Interviewer: The target is a rubrerythrin diiron-binding domain-containing protein from Syntrophobacteraceae.

Target sequence: MFNAVEVLKMAVRIEENGEKFYRKAMDIQEDSQLRQILQELAGDEARHAQWFEAMRERLSREREDEERWVQEVSGDLLQSMIGDQTFSLKEVDPADLDSVEKILETALEFEKDSILFYDMLRGFMDEGESAKALQDIIAEEKLHVEILEARLKALHPARVSA

Starting minibinder: NEFRAELKKYLAEENELFKKKPRVLRELIAIFQPRLRDVDDDDDDDDDDDDDDRELIRRQRPLAIRIVLDVFDFLAVFLYLRYLRRIREIERRQ

Structure prediction before any mutation:
């Protein structure tokens, strides 16, 4: 059967890397409104990481032997694969921080990738409190997209997305 | 070439499927999972060997391999859907 422990580990890493990105971007911004937005986004990512970690720990206790064997068979291979394929799982690239536009574009792609990943994860969850909580996290990530898109559009008011 | 034709068909239908996204994702995952479940039937007849260490090894290694393959399938689907999203966005900018 599908064991979500490994995917939940990936979700924790996705959220932790997102938090790191937002905090580094916040540290170099002088605009107080942008800094406040980035701080709130970083805080939301940290809360999401805590939720995914708690869920991972609970499920892992139920499947302790399976997890040991998975680690012996695969090591860190599974976690490294998502890192290479998801834009933000590596250390923050200084080029992503060169401008407000690059910060917003990088963040926007990260949020869209996260939403897709979590939508897929939701498809494996039974209905209940965990599935509802994941739906709430997805809704918050979608709000992040709206915030980032609005800020990016404000940089380029004459630019029309077709 | 057959893959490219399927990609164009999927992109043309994406707007109709968008509001069904969670159900469509579940259905797509179910389509990819049956191949891994066929292995389970062969493992199921085992039984109660007197050698508990040998039985544990026999059961745990196939389960770990199946879990790893399930995660690979999940990642493959994720990467494919991400690729489709990115292609659609590039086409919209043109």
């Amino acid at each position: 059967m599908f064991n979500a422990v490994e995917v939940l580990k990936m979700a924790v890493r996705i959220e932790e890397n997102g938090e790191k990105f937002y905090r580094k971007a916040m540290d170099i911004q002088e605009d107080s409104q942008l800094r406040q937005i980035l701080q709130e986004l970083a805080g939301d990512e940290a809360r999401h990481a805590q939720w995914f970690e708690a869920m991972r720990e609970r499920l892992s206790r139920e499947r302790e032997d399976e997890e040991r064997w998975v680690q012996e068979v695969s090591g860190d291979l599974l976690q490294s694969m998502i890192g290479d394929q998801t834009f933000s799982l590596k250390e923050v690239d200084p080029a992503d921080l060169d401008s407000v536009e690059k910060i917003l574009e990088t963040a926007l792609e990260f949020e869209k990738d996260s939403i897709l990943f979590y939508d897929m994860l939701r498809g494996f969850m039974d209905e209940g409190e965990s599935a509802k909580a994941l739906q709430d996290i997805i809704a918050e990530e979608k709000l992040h997209v709206e915030i980032l898109e609005a800020r990016l559009k404000a940089l380029h008011p004459a630019r029309v997305s077709a | 070439n057959e893959f490219r034709a399927e990609l164009k068909k999927y992109l043309a239908e994406e707007n109709e499927l968008f509001k069904k996204k969670p159900r469509v994702l579940r259905e797509l995952i179910a389509i990819f999972q049956p191949r891994l479940r066929d292995v389970d039937d062969d493992d199921d007849d085992d039984d109660d060997d007197d050698d508990d260490d040998r039985e544990l090894i026999r059961r745990q290694r196939p389960l770990a391999i199946r879990i790893v393959l399930d995660v690979f399938d999940f990642l493959a689907v994720f990467l494919y859907l991400r690729y489709l999203r990115r292609i659609r966005e590039i086409e919209r900018r043109q």

Designer: All structures and binding effects here are model predictions, and experiments might show something different.

Interviewer: What does Leu81Val do, in the binder's third helix?

Designer: Predicted binding is sharply reduced. Leu81 rests against target Leu116 and Met120, whereas the mutant has no reliable pose. Valine is shorter and less suited to helices, so it may fail to reach that hydrophobic patch. Leucine stays.

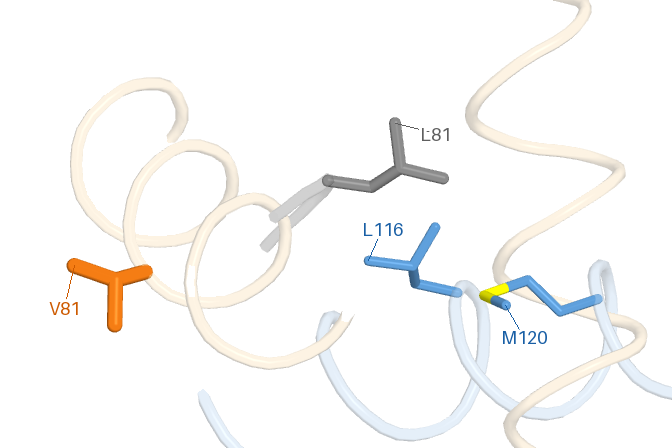
Leu81Val is overlaid on the earlier pose beside Leu116 and Met120, with the old side chain gray, the new one orange and target residues blue. Dashes in these pictures mark polar contacts in a single prediction; only those that persist from model to model count as bonds in the text.

Interviewer: And Glu16Asp, in the first helix?

Designer: It ranks higher and becomes the current lead. Neither acid touches the target consistently, but the pose shifts. Binder Leu17 now meets target Ile82, and binder Phe32 meets target Trp69 and Val73, while binder Ile67 leaves target Val70. The benefit may come indirectly from this first-helix packing.

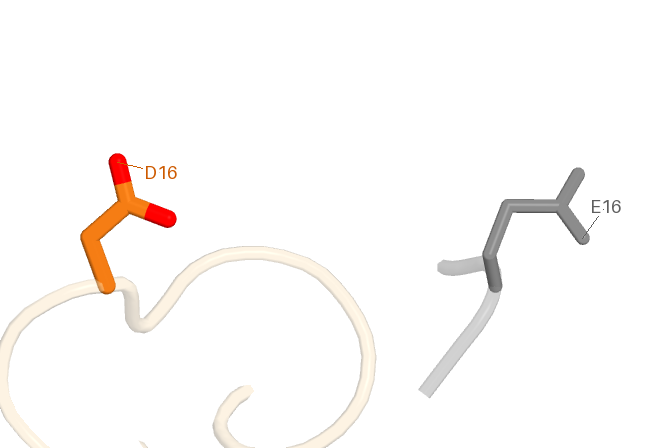
Glu16Asp is shown with the old binder overlaid on the new pose and no target residue close enough to draw.

Interviewer: What about Leu56Glu, in the third helix?

Designer: Predicted affinity is much lower, so we keep leucine. Neither residue makes a lasting target contact, yet the binder moves. Its Leu17, Val24 and Phe32 lose target Ile82, Met81 and Trp69, respectively, while its third helix gains contacts with target Trp69 and Val70. Losing first-helix packing could be costly, though the contacts don't explain the movement.

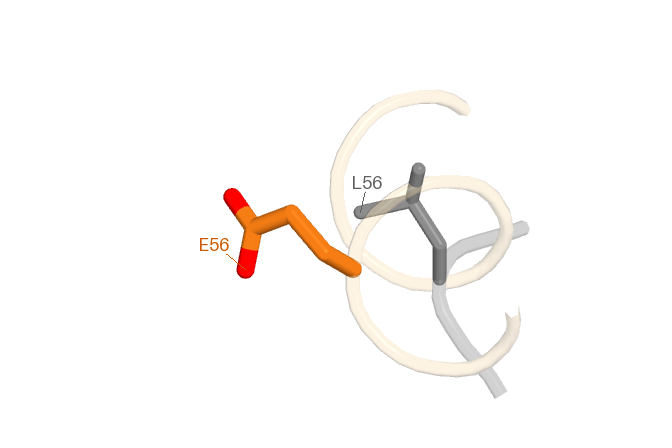
Leu56Glu is shown with the old binder overlaid on the new pose and no target residue within drawing range.

Interviewer: How do Phe32Val, Leu56Met and Glu89Pro fare together?

Designer: They are predicted to be very harmful and are dropped. No dependable pose emerges. In the current lead, binder Phe32 covers target Trp69, Val70 and Val73, and binder Glu89 forms a salt bridge with target Lys112. Valine offers less surface, and proline removes the charge and may disrupt the third helix, but no single mutation can be blamed.

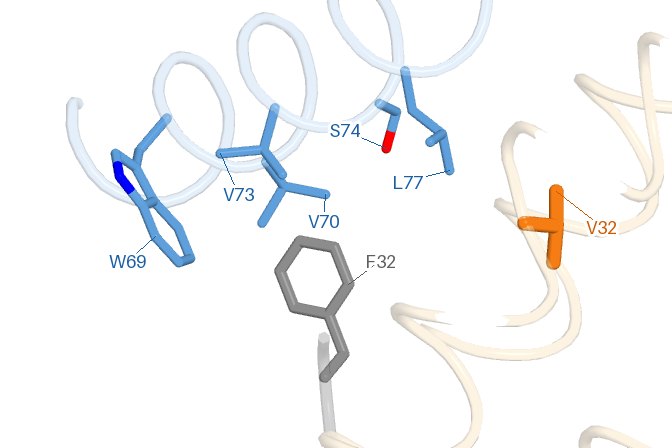
Phe32Val is overlaid on the earlier pose near target Trp69, Val70 and Val73.

Interviewer: What happens with Val77Ala, Leu79Asn and Arg82Lys, all in the third helix?

Designer: This mutant ranks lower and is set aside. Alanine only grazes target Met120, which valine packs against, and asparagine loses leucine's faint touch on target Thr86. Lysine gives up arginine's salt bridge to target Asp113, though it still lies against that residue, reaches target Leu116 and hydrogen-bonds to the backbone of target Phe87. The gains apparently don't cover the losses.

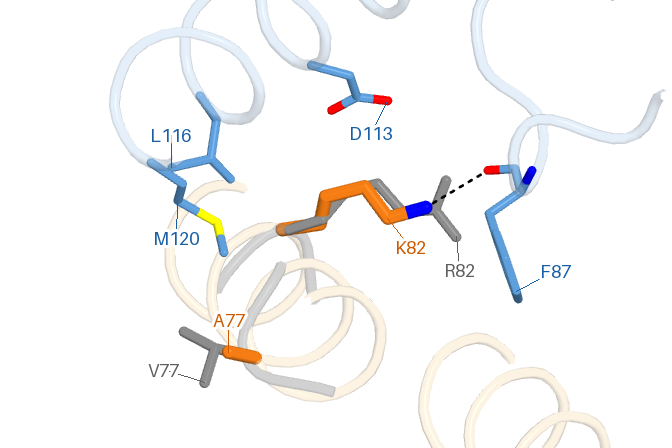
Arg82Lys and Val77Ala appear with target Phe87, Asp113, Leu116 and Met120.

Interviewer: And Leu63Met, earlier in that helix?

Designer: We expect a weaker binder, so leucine remains. It sits against target Glu67 and Val70, while methionine keeps only Val70, and binder Val71 loses target Glu6. A branched side chain may fill this spot better than a flexible, linear one.

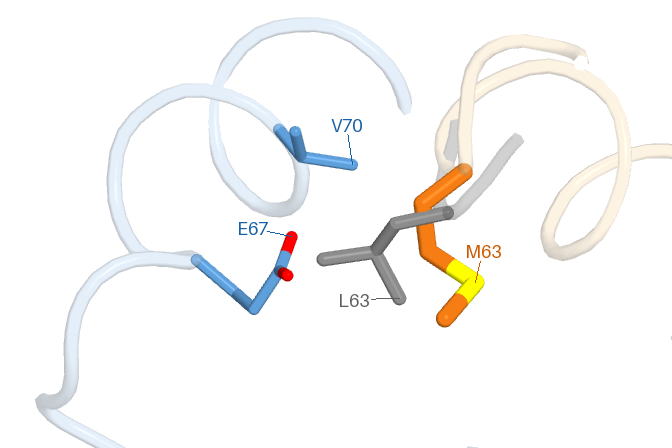
Leu63Met appears beside target Glu67 and Val70.

Interviewer: What does Leu79Ala do on its own?

Designer: Predicted binding is greatly reduced, and the current lead stands. The mutant cannot be placed with confidence. Leu79 only brushes target Thr86, so its contacts don't account for so large an effect.

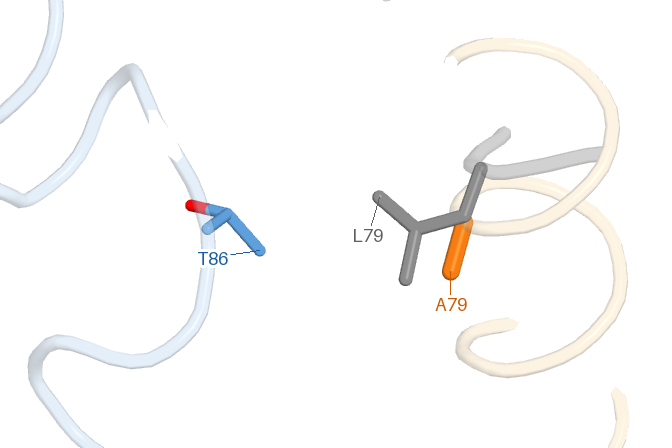
Leu79Ala is overlaid on the earlier pose near target Thr86.

Interviewer: How about Lys20Arg, Phe74Lys and Arg86Glu?

Designer: The combination ranks far lower and is discarded. Its pose is uncertain. In the current lead, binder Lys20 hydrogen-bonds to the backbone of target Met81 and leans on target Ile82. Binder Phe74 nestles among target Phe2, Val7, Phe117, Met120, Leu121 and Phe124, and binder Arg86 pairs with target Glu109 and Asp113. Burying lysine in an oily pocket and facing acids with glutamate are both plausible causes.

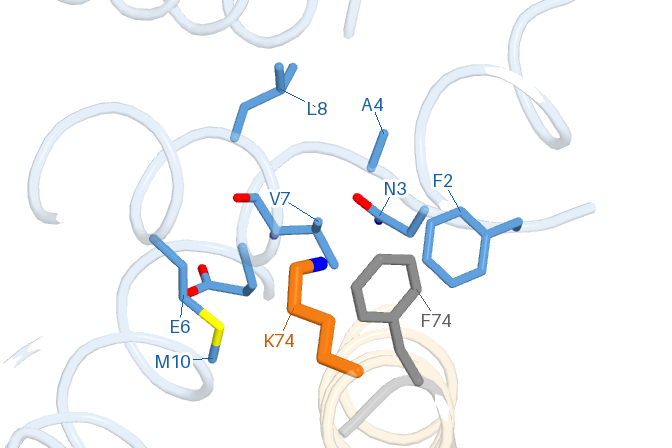
Phe74Lys is overlaid on the earlier pose near target residues including Phe2, Val7 and Met10.

Interviewer: What comes of Leu75Phe, in the third helix?

Designer: Predicted affinity is lower, and it isn't kept. Leucine packs against target Met10, but the ring lies against target Thr86 instead. Trading a hydrophobic partner for a more polar one probably gives a poorer fit.

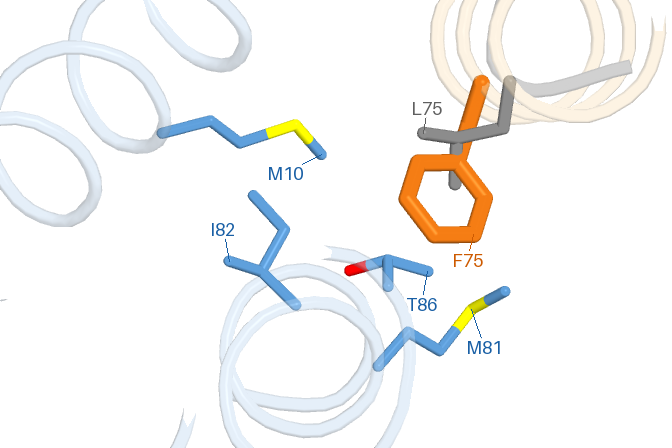
Leu75Phe appears among target Met10, Met81, Ile82 and Thr86.

Interviewer: And Arg23Glu and Ile31Thr in the first helix, together with Leu63Met?

Designer: Together they are predicted to be harmful, so none carries forward. Binder Arg23 lies against target Met81 and binder Ile31 against target Val73, and their shorter, polar replacements lose those contacts. Methionine retains both of leucine's partners this time, so losing target Glu67 is not a general explanation for it. Binder Val71 again loses target Glu6.

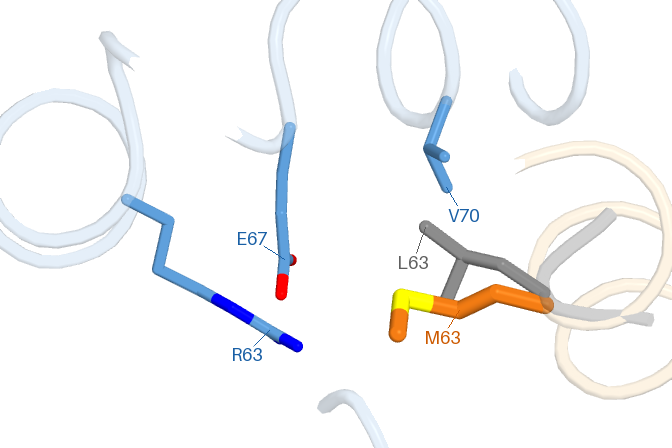
Leu63Met appears with target Arg63, Glu67 and Val70.

Interviewer: What about Phe32Tyr, Leu63Glu and Arg82Tyr?

Designer: This is expected to be a much weaker binder and is dropped. There is no trustworthy pose. Tyrosine at 32 brings a hydroxyl to a hydrophobic patch, glutamate at 63 could repel target Glu67, and tyrosine at 82 cannot form a salt bridge with target Asp113. Any of these might contribute.

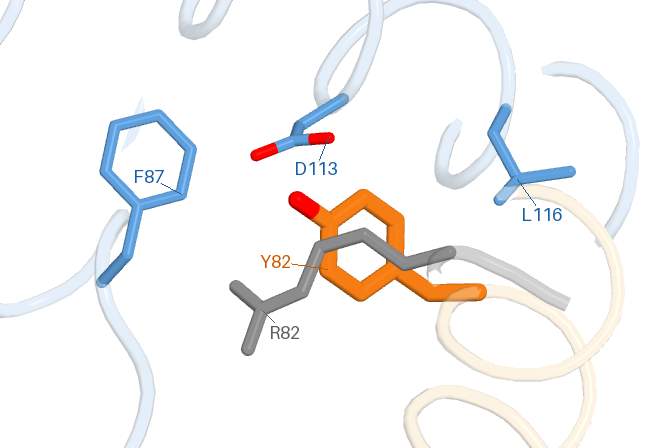
Arg82Tyr is overlaid on the earlier pose near target Phe87, Asp113 and Leu116.

Interviewer: How does Arg85Thr do, late in the third helix?

Designer: It ranks much lower, so arginine stays. Arg85 forms salt bridges with target Glu109 and Asp113 and lies against target Lys112, despite their shared charge. Short, neutral threonine holds none of these contacts. The attraction to the acids seems to outweigh the nearby repulsion.

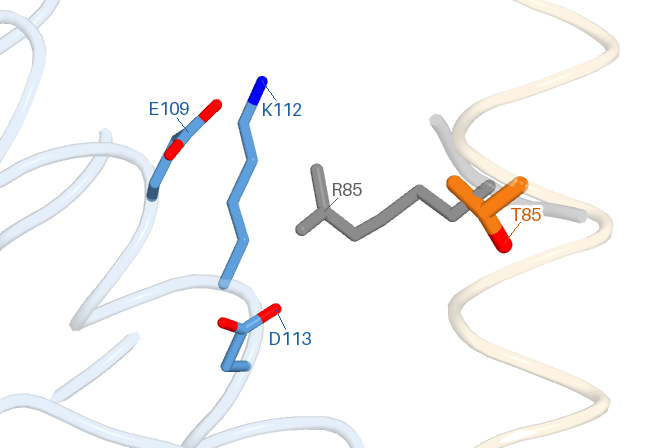
Arg85Thr appears with target Glu109, Lys112 and Asp113.

Interviewer: And Arg86Lys, next door?

Designer: Predicted binding is strongly reduced, and the current lead holds. Arginine bridges target Glu109 and Asp113, while lysine scarcely reaches Glu109. Binder Phe32 also loses target Trp69 and Val73. Positive charge alone appears insufficient, and arginine's longer reach and broad guanidinium group probably matter.

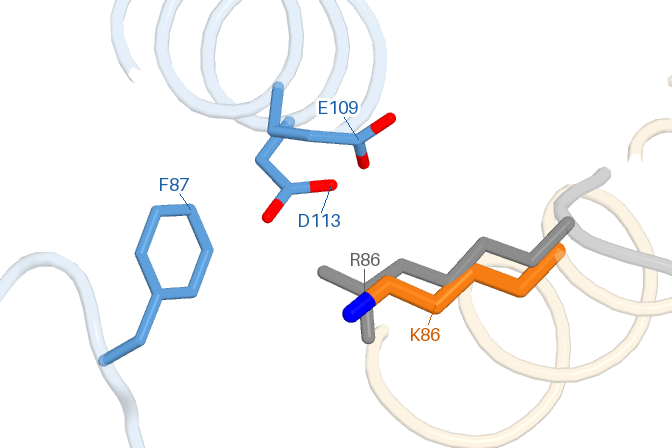
Arg86Lys appears with target Phe87, Glu109 and Asp113.

Interviewer: What does Val77Ile do?

Designer: It is predicted to be harmful, and valine is retained. Both side chains meet target Met120. Elsewhere, binder Phe72 gains target Met81 while binder Phe32 loses target Val73. The extra bulk may nudge the binder, but the local contacts give no clear reason.

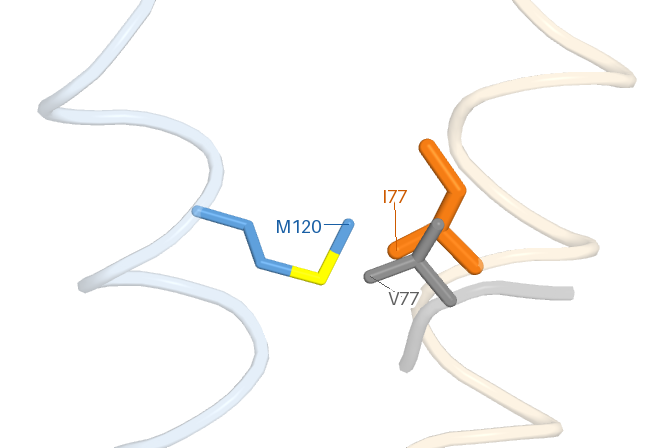
Val77Ile appears beside target Met120.

Interviewer: How about Glu27Ile, Leu56Asn and Phe78Met?

Designer: Predicted affinity is far lower, and all are left behind. The mutant has no convincing pose. In the current lead, binder Glu27 rests on target Leu77, position 56 has no stable contact, and binder Phe78 spans target Asp113, Leu116, Phe117 and Met120. Losing that ring is a reasonable suspect, though its effect isn't isolated.

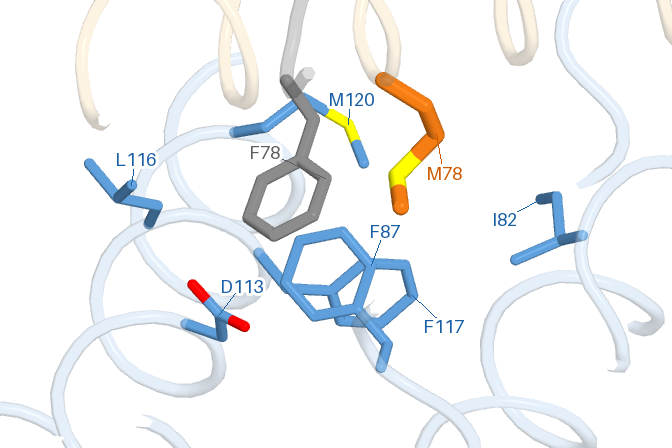
Phe78Met is overlaid on the earlier pose near target residues including Asp113, Leu116, Phe117 and Met120.

Interviewer: What happens with Arg86Gln?

Designer: It ranks lower, so Arg86 stays. Glutamine loses the salt bridges and makes only glancing contact with target Glu109, and binder Phe32 again leaves target Trp69 and Val73. Binder Arg85 gains a hydrogen bond to the backbone of target Lys112, perhaps softening the loss. Neutral glutamine fares less badly than lysine, which again suggests that geometry matters beyond charge.

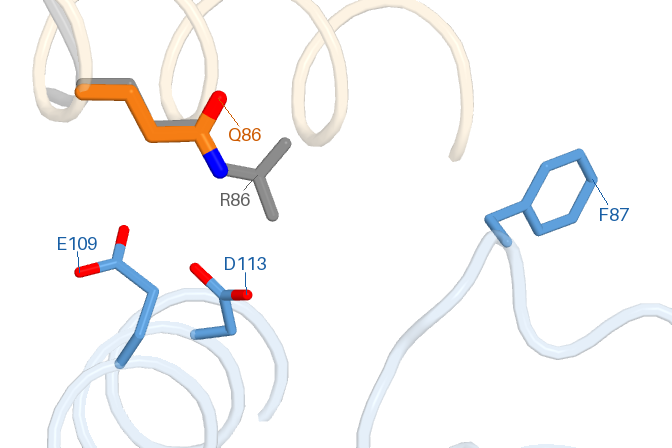
Arg86Gln appears with target Phe87, Glu109 and Asp113.

Interviewer: And Phe78Trp?

Designer: The expected result is a weaker binder, so phenylalanine remains. Tryptophan keeps the same partners, adds target Ser88 and hydrogen-bonds to the backbone of target Asp113. Binder Phe32, however, loses target Val73. The larger ring may disturb the overall fit, and added contacts evidently don't guarantee a better prediction.

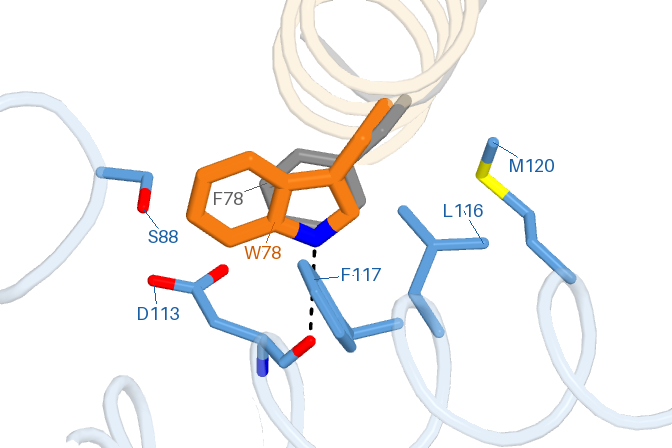
Phe78Trp appears among target Ser88, Asp113, Leu116, Phe117 and Met120.

Interviewer: What about Glu14Met, Lys20Ala and Val24Ala, all in the first helix?

Designer: Predicted binding is improved, and this becomes the current lead. Position 14 has no persistent target contact before or after. Ala20 loses lysine's hydrogen bond to target Met81 and its contact with target Ile82, and Ala24 only skims target Leu77 and Met81, where valine packs. Binder Leu17 also leaves target Ile82. These losses don't explain the gain. Alanine may stabilize the helix or ease crowding, but no mutation can be credited alone.

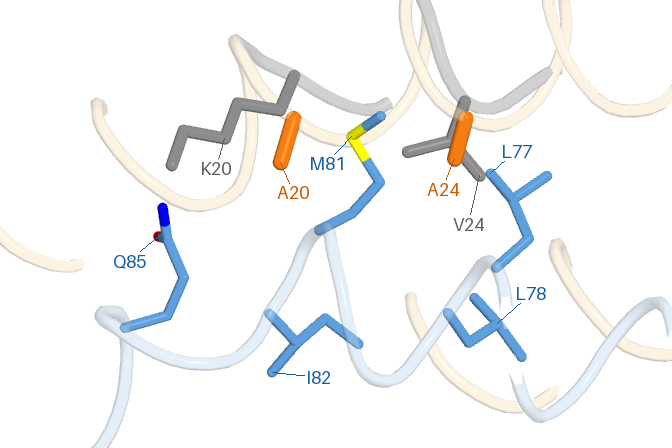
Val24Ala and Lys20Ala appear near target Leu77, Leu78, Met81, Ile82 and Gln85.

Interviewer: Which design is best overall?

Designer: That last mutant, carrying Glu14Met, Glu16Asp, Lys20Ala and Val24Ala. It ranks far higher than the start, with a confidently predicted interface.

Final sequence: NEFRAELKKYLAEMNDLFKAKPRALRELIAIFQPRLRDVDDDDDDDDDDDDDDRELIRRQRPLAIRIVLDVFDFLAVFLYLRYLRRIREIERRQ

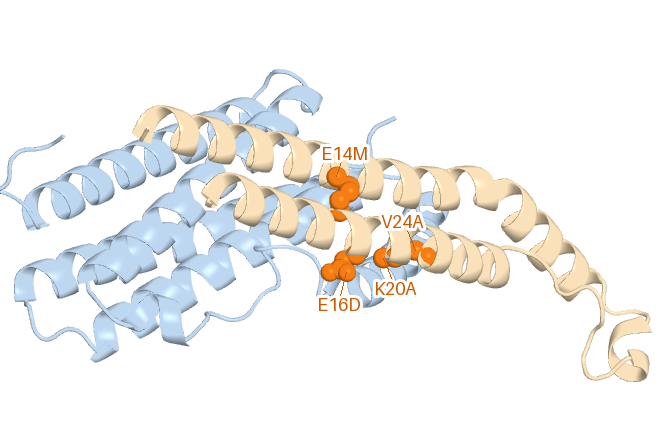
The final complex shows the target in pale blue, the binder in pale orange and side chains that differ from the start as orange spheres.

Interviewer: What does this target want from a binder?

Designer: The predictions favor a hydrophobic face on the third helix. Binder Phe74 fills the pocket around target Phe2, Phe117 and Phe124, while binder Val77, Phe78 and Leu81 cover the patch around target Leu116 and Met120. Leucine is preferred at binder positions 63, 75 and, for less obvious reasons, 56 and 79. Beside this face, binder Arg85 and Arg86 pair with target Glu109 and Asp113, with binder Arg82 also against Asp113.

On the first helix, the favored design sets Phe32 against target Trp69, Val70 and Val73, and accommodates alanines at 20 and 24. The predictions argue against shrinking Leu81, enlarging positions 75, 77 or 78, or replacing Arg85 or Arg86, even with lysine at 86. Less directly, they discourage putting charges into the hydrophobic contacts.